# Changes to a minibinder against an archaeal JAB domain-containing protein

The target is a JAB domain-containing protein from Archaea.

Target sequence: MRRREVVVNRSVIRSILDYAKACHPKEGILLLKGSLSKNRITVNEVEIPPLAVHGFGFSNFPLHMLPLDFSVVGTAHSHPSGVLRPSITDLNKFYGRIMIIAAYPYRSEENVAVFDREGRLIEYEVVSDV

Starting binder sequence: QYRVFASPEEWLQEFARRGVEKARAKGKSGEEALDFVLDHAENKTTNPAYIRRVMELAREIVRAQQ

Predicted structure:
Amino acid sequence: MRRREVVVNRSVIRSILDYAKACHPKEGILLLKGSLSKNRITVNEVEIPPLAVHGFGFSNFPLHMLPLDFSVVGTAHSHPSGVLRPSITDLNKFYGRIMIIAAYPYRSEENVAVFDREGRLIEYEVVSDV
Amino acid sequence: QYRVFASPEEWLQEFARRGVEKARAKGKSGEEALDFVLDHAENKTTNPAYIRRVMELAREIVRAQQ
């Protein structure tokens, strides 16, 4: 399996935390947008997914109902519980290359973590927007 | 781009076409274009039959361009 450097724009971290706060105490779900290359995954934008996805998760949709958007690299969602680790259900709904979790109280990067499909913690770098 | 496709096959055909197109726009051709398509298809599904099919379609497109 290919391992890649994960680089996330600071504005994305802020957007995830702000969105999580706005959704609280309900779970918030976002698409992560950016690019994939051989050695790097970049995340420079978030998108609020269509209502139809909020209840099911992307991985439960039939293939032909998924977006053809080549810029989607993963998902982010919030944990009102404050647990900064994926559940088995989160892993079953995994979509893309990375999963970002933001946990209550959503204050800063300390409440954010990035995971792979196996639920392993991934190191990532936060960068200024370019 | 939440276009609804009638079947997985139609989705795979469009994905392969759009994938090769995007790869070429980034200066990739031949095997590099196929690697691009594979990488992005694996971002969408883990189903090996779907991966196999989209790569068959992408190879046909790349071959037809050369």

All structures and binding outcomes described here are computed predictions rather than measurements.

1. The first change is S7T, in the binder's opening loop, where Ser7 only grazes the target's His64. The variant is predicted to bind about as tightly as the starting design, which remains the current lead. Thr7 makes the same glancing contact, so its extra methyl probably has little to rest against.

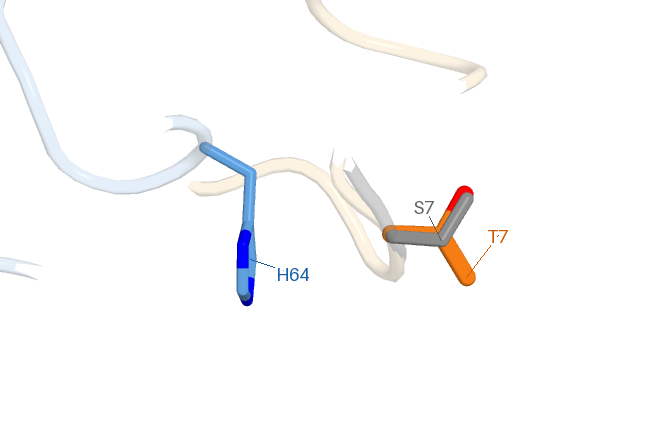
S7T beside target His64, with the old side chain in gray, the new one in orange and the target in blue. Throughout, dashed lines are the polar contacts of just the one model drawn; the text follows the consensus of the predictions, so the two can differ.

2. K22R replaces a lysine in the binder's first helix that lies against the target's Phe70. What it produces in the prediction is essentially unaltered binding, and Lys22 stays. Arg22 meets the same ring, while the binder's Phe36 loses its contact there. Either long side chain can presumably offer Phe70 a similar surface.

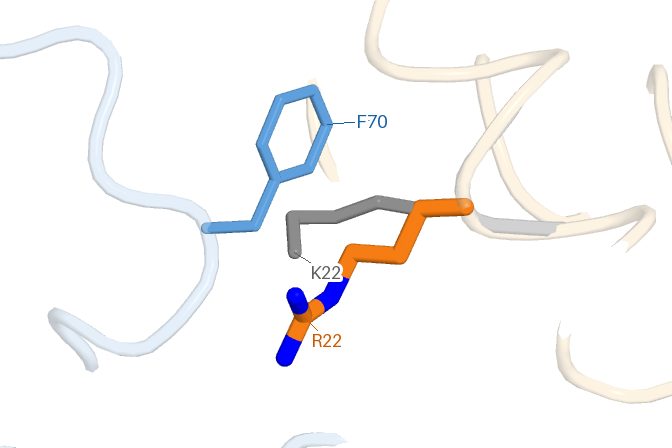
K22R next to target Phe70.

3. P8N and N43V come together. Pro8, in the first helix, rests on the target's His64. Asn43, in the second, touches target Leu36 and hydrogen-bonds to the backbone at Val72, Gly96 and Arg97. The pair seems to help predicted binding, and it becomes the current lead. Asn8 contacts target Leu63 and His64, and both it and the binder's Phe5 gain hydrogen bonds with His64. Val43 keeps the main-chain bond to Gly96, gives up the other two and leans on Arg97. Valine may suit this partly nonpolar patch, but either change could account for the gain.

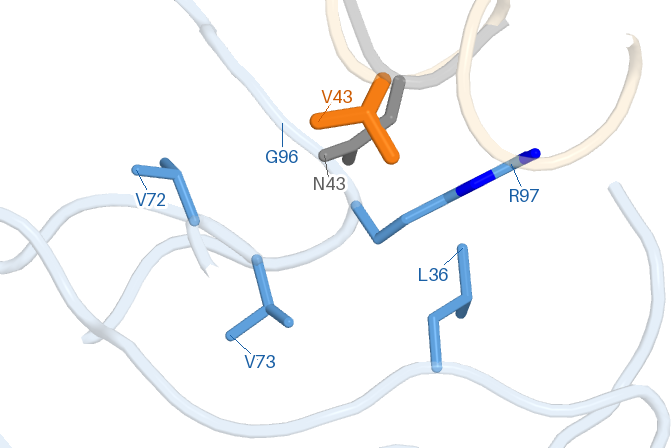
N43V among target Leu36, Val72, Gly96 and Arg97.

4. N8P restores the proline, removing the asparagine that contacts target Leu63 and His64. With it, K44F replaces a second-helix lysine that hydrogen-bonds to the target's Tyr95 and to the backbone of Pro67 and Asp69. Judged against the current lead, the pair confers improved predicted binding, so the design now carried forward is the start plus N43V and K44F. Phe44 sits against target Val72 and Tyr95, and the binder's Val43 shifts from Arg97 to Val72. The recently gained bonds to His64 disappear, as does one from the binder's Trp11 to target Leu63. A hydrophobic cluster around Val72 plausibly outweighs the lost polar contacts, although K44F is not tested alone.

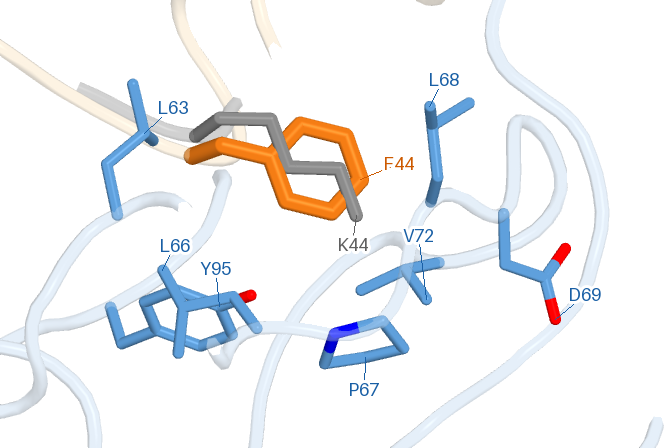
K44F with target residues including Pro67, Asp69, Val72 and Tyr95.

5. E14K and D39Q replace two acidic residues. Glu14, in the first helix, touches target Leu68, while Asp39, in the second, forms salt bridges with target Arg4 and Arg97 and contacts Leu36. Set against the current lead, the variant is at a large predicted disadvantage and is dropped. Lys14 still touches Leu68, but Gln39 retains only a main-chain hydrogen bond to Arg97. The missing salt bridges are the likeliest cause, and the added positive charge may contribute.

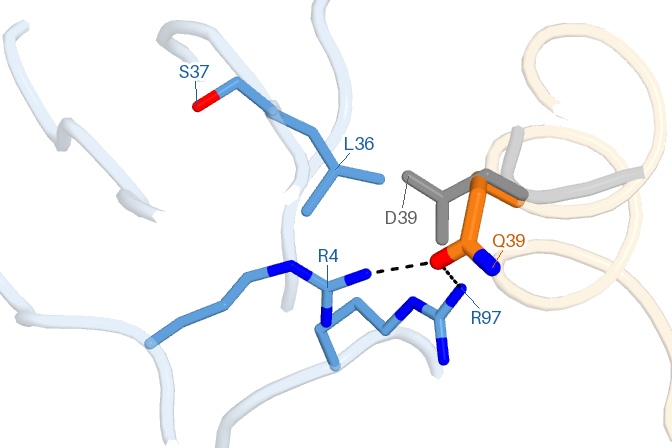
D39Q near target Arg4, Leu36 and Arg97.

6. E14L on its own puts a leucine where the binder's Glu14 meets target Leu68. The modelled complex is about as tight as that of the current lead, which keeps Glu14. Leu14 preserves the contact, suggesting that the carboxylate is dispensable here and that extra hydrophobicity adds little.

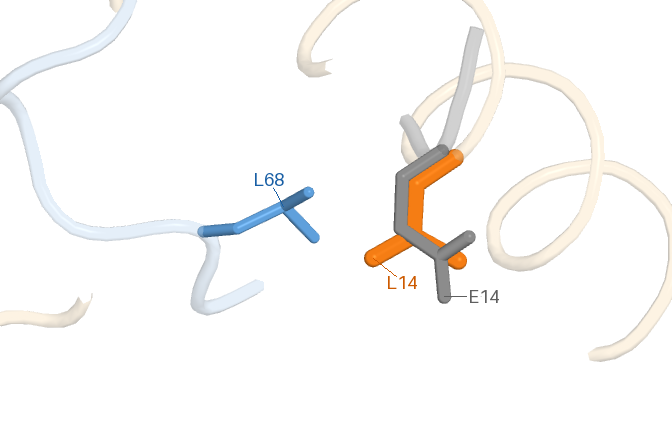
E14L beside target Leu68.

7. R18Q alters a first-helix arginine lying across target Leu68 and Phe70, and F44Y adds a hydroxyl to the ring that meets target Val72 and Tyr95. What the pair produces is weaker predicted binding, and neither is kept. Gln18 touches only Phe70. Tyr44 leaves Val72, contacts target Leu66, Pro67 and Tyr95, and hydrogen-bonds to the Pro67 and Asp69 backbone much as the original lysine does. Those bonds may not repay the cost of taking a hydroxyl out of water, though Gln18 could share responsibility.

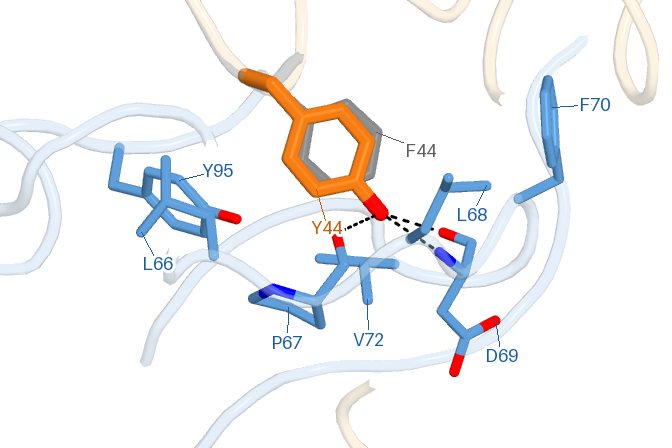
F44Y with target residues including Leu66, Pro67, Asp69, Val72 and Tyr95.

8. P8Y and L12F bring aromatic rings into the first helix, where Pro8 touches target His64 and Leu12 touches Leu63. The prediction is that they hurt binding badly, and the current lead stands. Tyr8 spreads over target Pro62, Leu63 and His64, but Phe12 hardly reaches Leu63. Although the binder's Thr46 picks up target Arg117, its Trp11 loses a hydrogen bond to the Leu66 backbone, its Phe36 leaves Phe70 and its Phe44 leaves Val72. Such scattered losses suggest that the added bulk shifts how the whole binder sits.

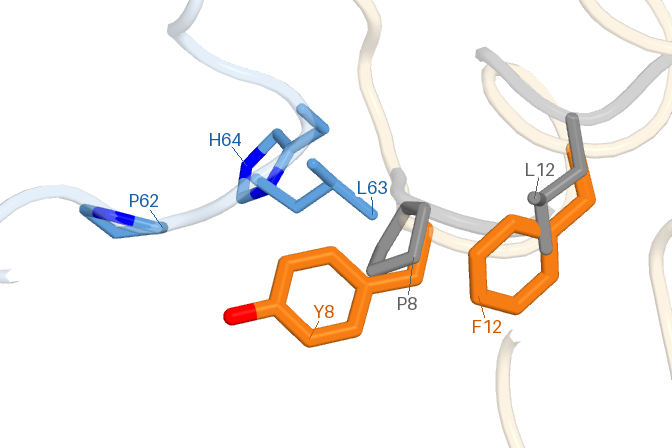
P8Y and L12F beside target Pro62, Leu63 and His64.

9. D39E lengthens one acidic side chain of the second helix and E42D shortens another. Asp39 pairs with target Arg4 and Arg97, and Glu42 with Arg97. Relative to the current lead, the changes confer greatly diminished predicted binding and are discarded. Asp42 still pairs with Arg97. Glu39 keeps Arg4 and reaches the backbone of target Lys38, but loses its salt bridge to Arg97. Since net charge is unchanged, the placement of the carboxylates appears to matter.

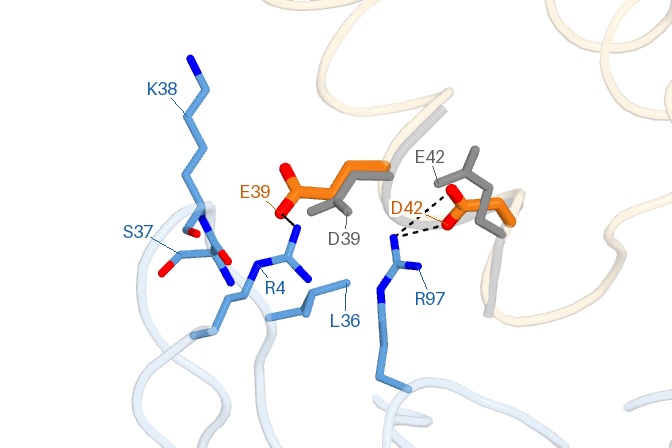
D39E and E42D near target Arg4, Leu36, Lys38 and Arg97.

10. F15Y and R18K change two first-helix residues that both lie against target Leu68 and Phe70. In predicted binding, the advantage goes to the current lead by a wide margin. Tyr15 and Lys18 keep the same partners, so the contacts do not explain the loss. A hydroxyl in a nonpolar environment is one possibility, but its effect cannot be separated from the lysine's.

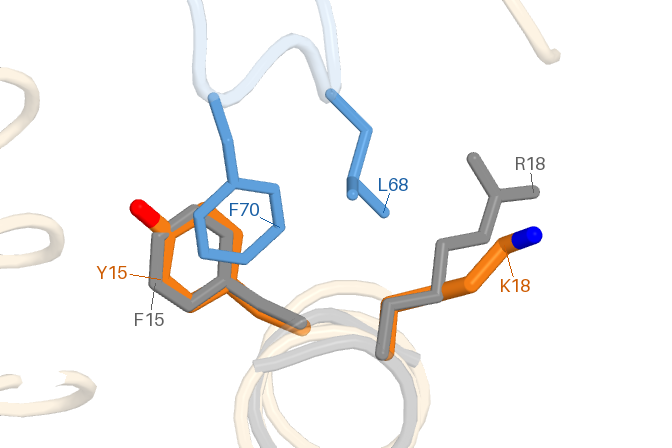
F15Y and R18K against target Leu68 and Phe70.

11. G19A adds a methyl where the first helix just brushes target Phe70, and E42S removes the glutamate paired with target Arg97. This variant is predicted to bind far less tightly than the current lead and is set aside. Ser42 offers Arg97 only a hydrogen bond, and Ala19 now presses on Phe70. Elsewhere in the binder, Phe36 loses Phe70, Asp39 loses target Leu36 and Val43 regains Arg97. The lost salt bridge, crowding near Phe70 or both could be responsible.

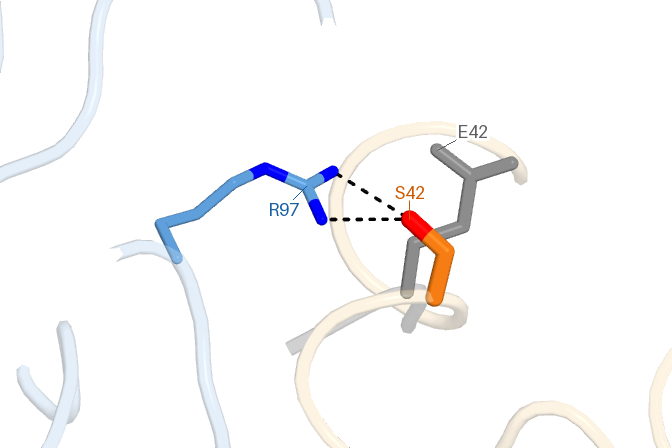
E42S next to target Arg97.

12. P8L replaces the proline resting on target His64, while Y50W enlarges a third-helix residue that touches target Leu63. What results is much weaker computed binding, so the current lead is retained. Leu8 and Trp50 both contact Leu63, but the binder's Leu12 no longer does, and its Phe36 comes away from target Phe70. The larger side chains may be competing for limited room around Leu63.

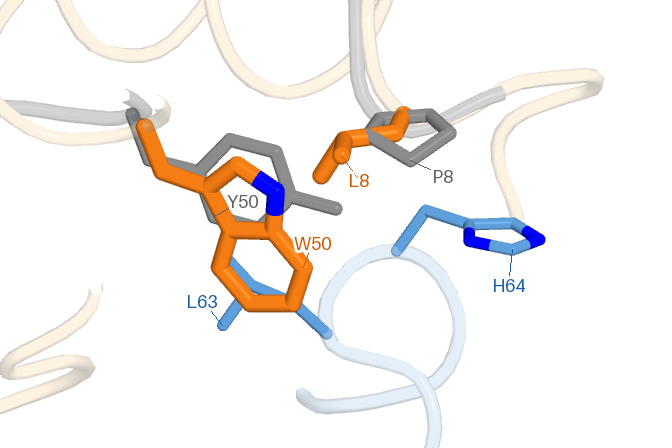
P8L and Y50W around target Leu63 and His64.

13. S7N changes the loop serine that skims target His64, and A25R changes a first-helix alanine with no consistent target contact. The pair seems neutral for predicted binding and is not carried forward. Asn7 remains at the fringe of His64 and Arg25 finds no lasting partner, as one would expect of peripheral positions.

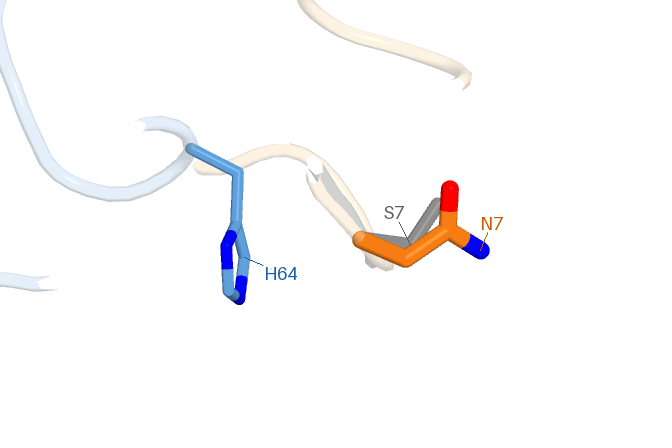
S7N beside target His64.

14. F5M and F15N remove two binder phenylalanines: Phe5, in the opening loop, lies on target Leu68, and Phe15 on both Leu68 and Phe70. Judged against the current lead, they sharply diminish predicted binding and are rejected. The binder can no longer be placed reliably, so there are no new contacts to interpret. A small polar asparagine probably covers this hydrophobic patch poorly, though the methionine may also play a part.

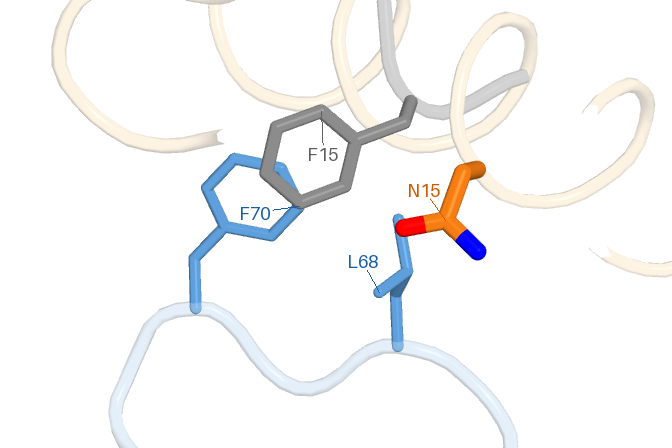
F15N with target Leu68 and Phe70.

15. H40L and F44D both fall in the second helix, where His40 contacts target Leu36 and Phe70, and Phe44 contacts Val72 and Tyr95. The predicted advantage lies heavily with the current lead, which stays. The variant's position on the target is too uncertain to describe. A carboxylate would plausibly be costly beside Val72 and the nearby backbone carbonyls, but the loss of His40 may matter too.

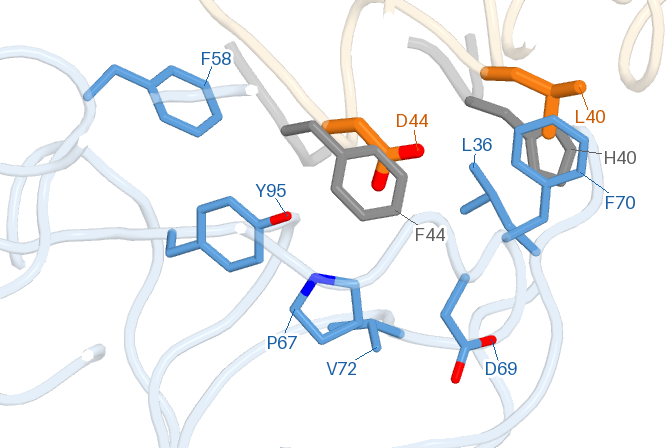
H40L and F44D with target residues including Leu36, Phe70, Val72 and Tyr95.

16. R18E reverses the charge of the binder arginine that spans target Leu68 and Phe70. The variant is predicted to bind more tightly than the current lead and takes its place. Glu18 touches only Phe70 and forms no salt bridge with the target, so its contacts do not explain the gain. A more negative binder may better complement a site bordered by arginines. The glutamine and lysine tried here each came with a second change, so they cannot settle the question.

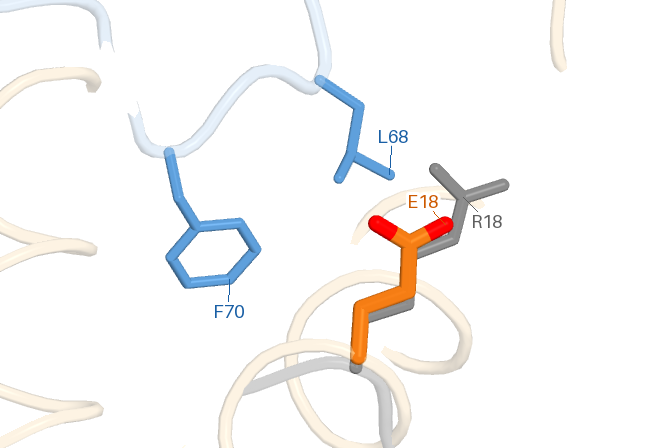
R18E beside target Leu68 and Phe70.

The best design overall carries R18E, N43V and K44F. It is predicted to bind far better than the start, with a confidently modelled interface.

Final binder sequence: QYRVFASPEEWLQEFAREGVEKARAKGKSGEEALDFVLDHAEVFTTNPAYIRRVMELAREIVRAQQ

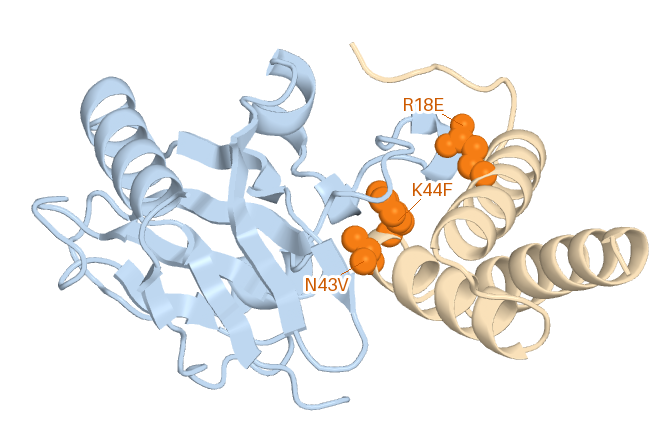
The whole final complex, with the target in pale blue, the binder in pale orange and the side chains changed by R18E, N43V and K44F as orange spheres.

The predictions favor a binder that covers the target's hydrophobic stretch from Leu63 to Val72 with closely fitted side chains. The binder's Trp11, Leu12 and Tyr50 gather around target Leu63, with Pro8 on His64 and Trp11 also bonding to the Leu66 backbone. Its Phe5, Trp11 and Phe15 cover target Leu68, and its Phe15, Phe36 and His40 meet Phe70. Beside target Val72, the favored combination is nonpolar, with valine at binder position 43 and phenylalanine at 44.

At the basic patch formed by target Arg4 and Arg97, the predictions favor acids of the original lengths, Asp39 and Glu42. Glutamate also does better than arginine at binder position 18, the only gain traced to a single change. Positions 7, 22 and 25 tolerate the changes tried, and position 14 accepts leucine.

What to avoid is less certain, because every loss comes from paired changes. The predictions disfavor extra bulk around target Leu63 and His64, polar replacements for the binder's Phe15 and Phe44, and removing or resizing its acids at 39 and 42, even when the change looks conservative.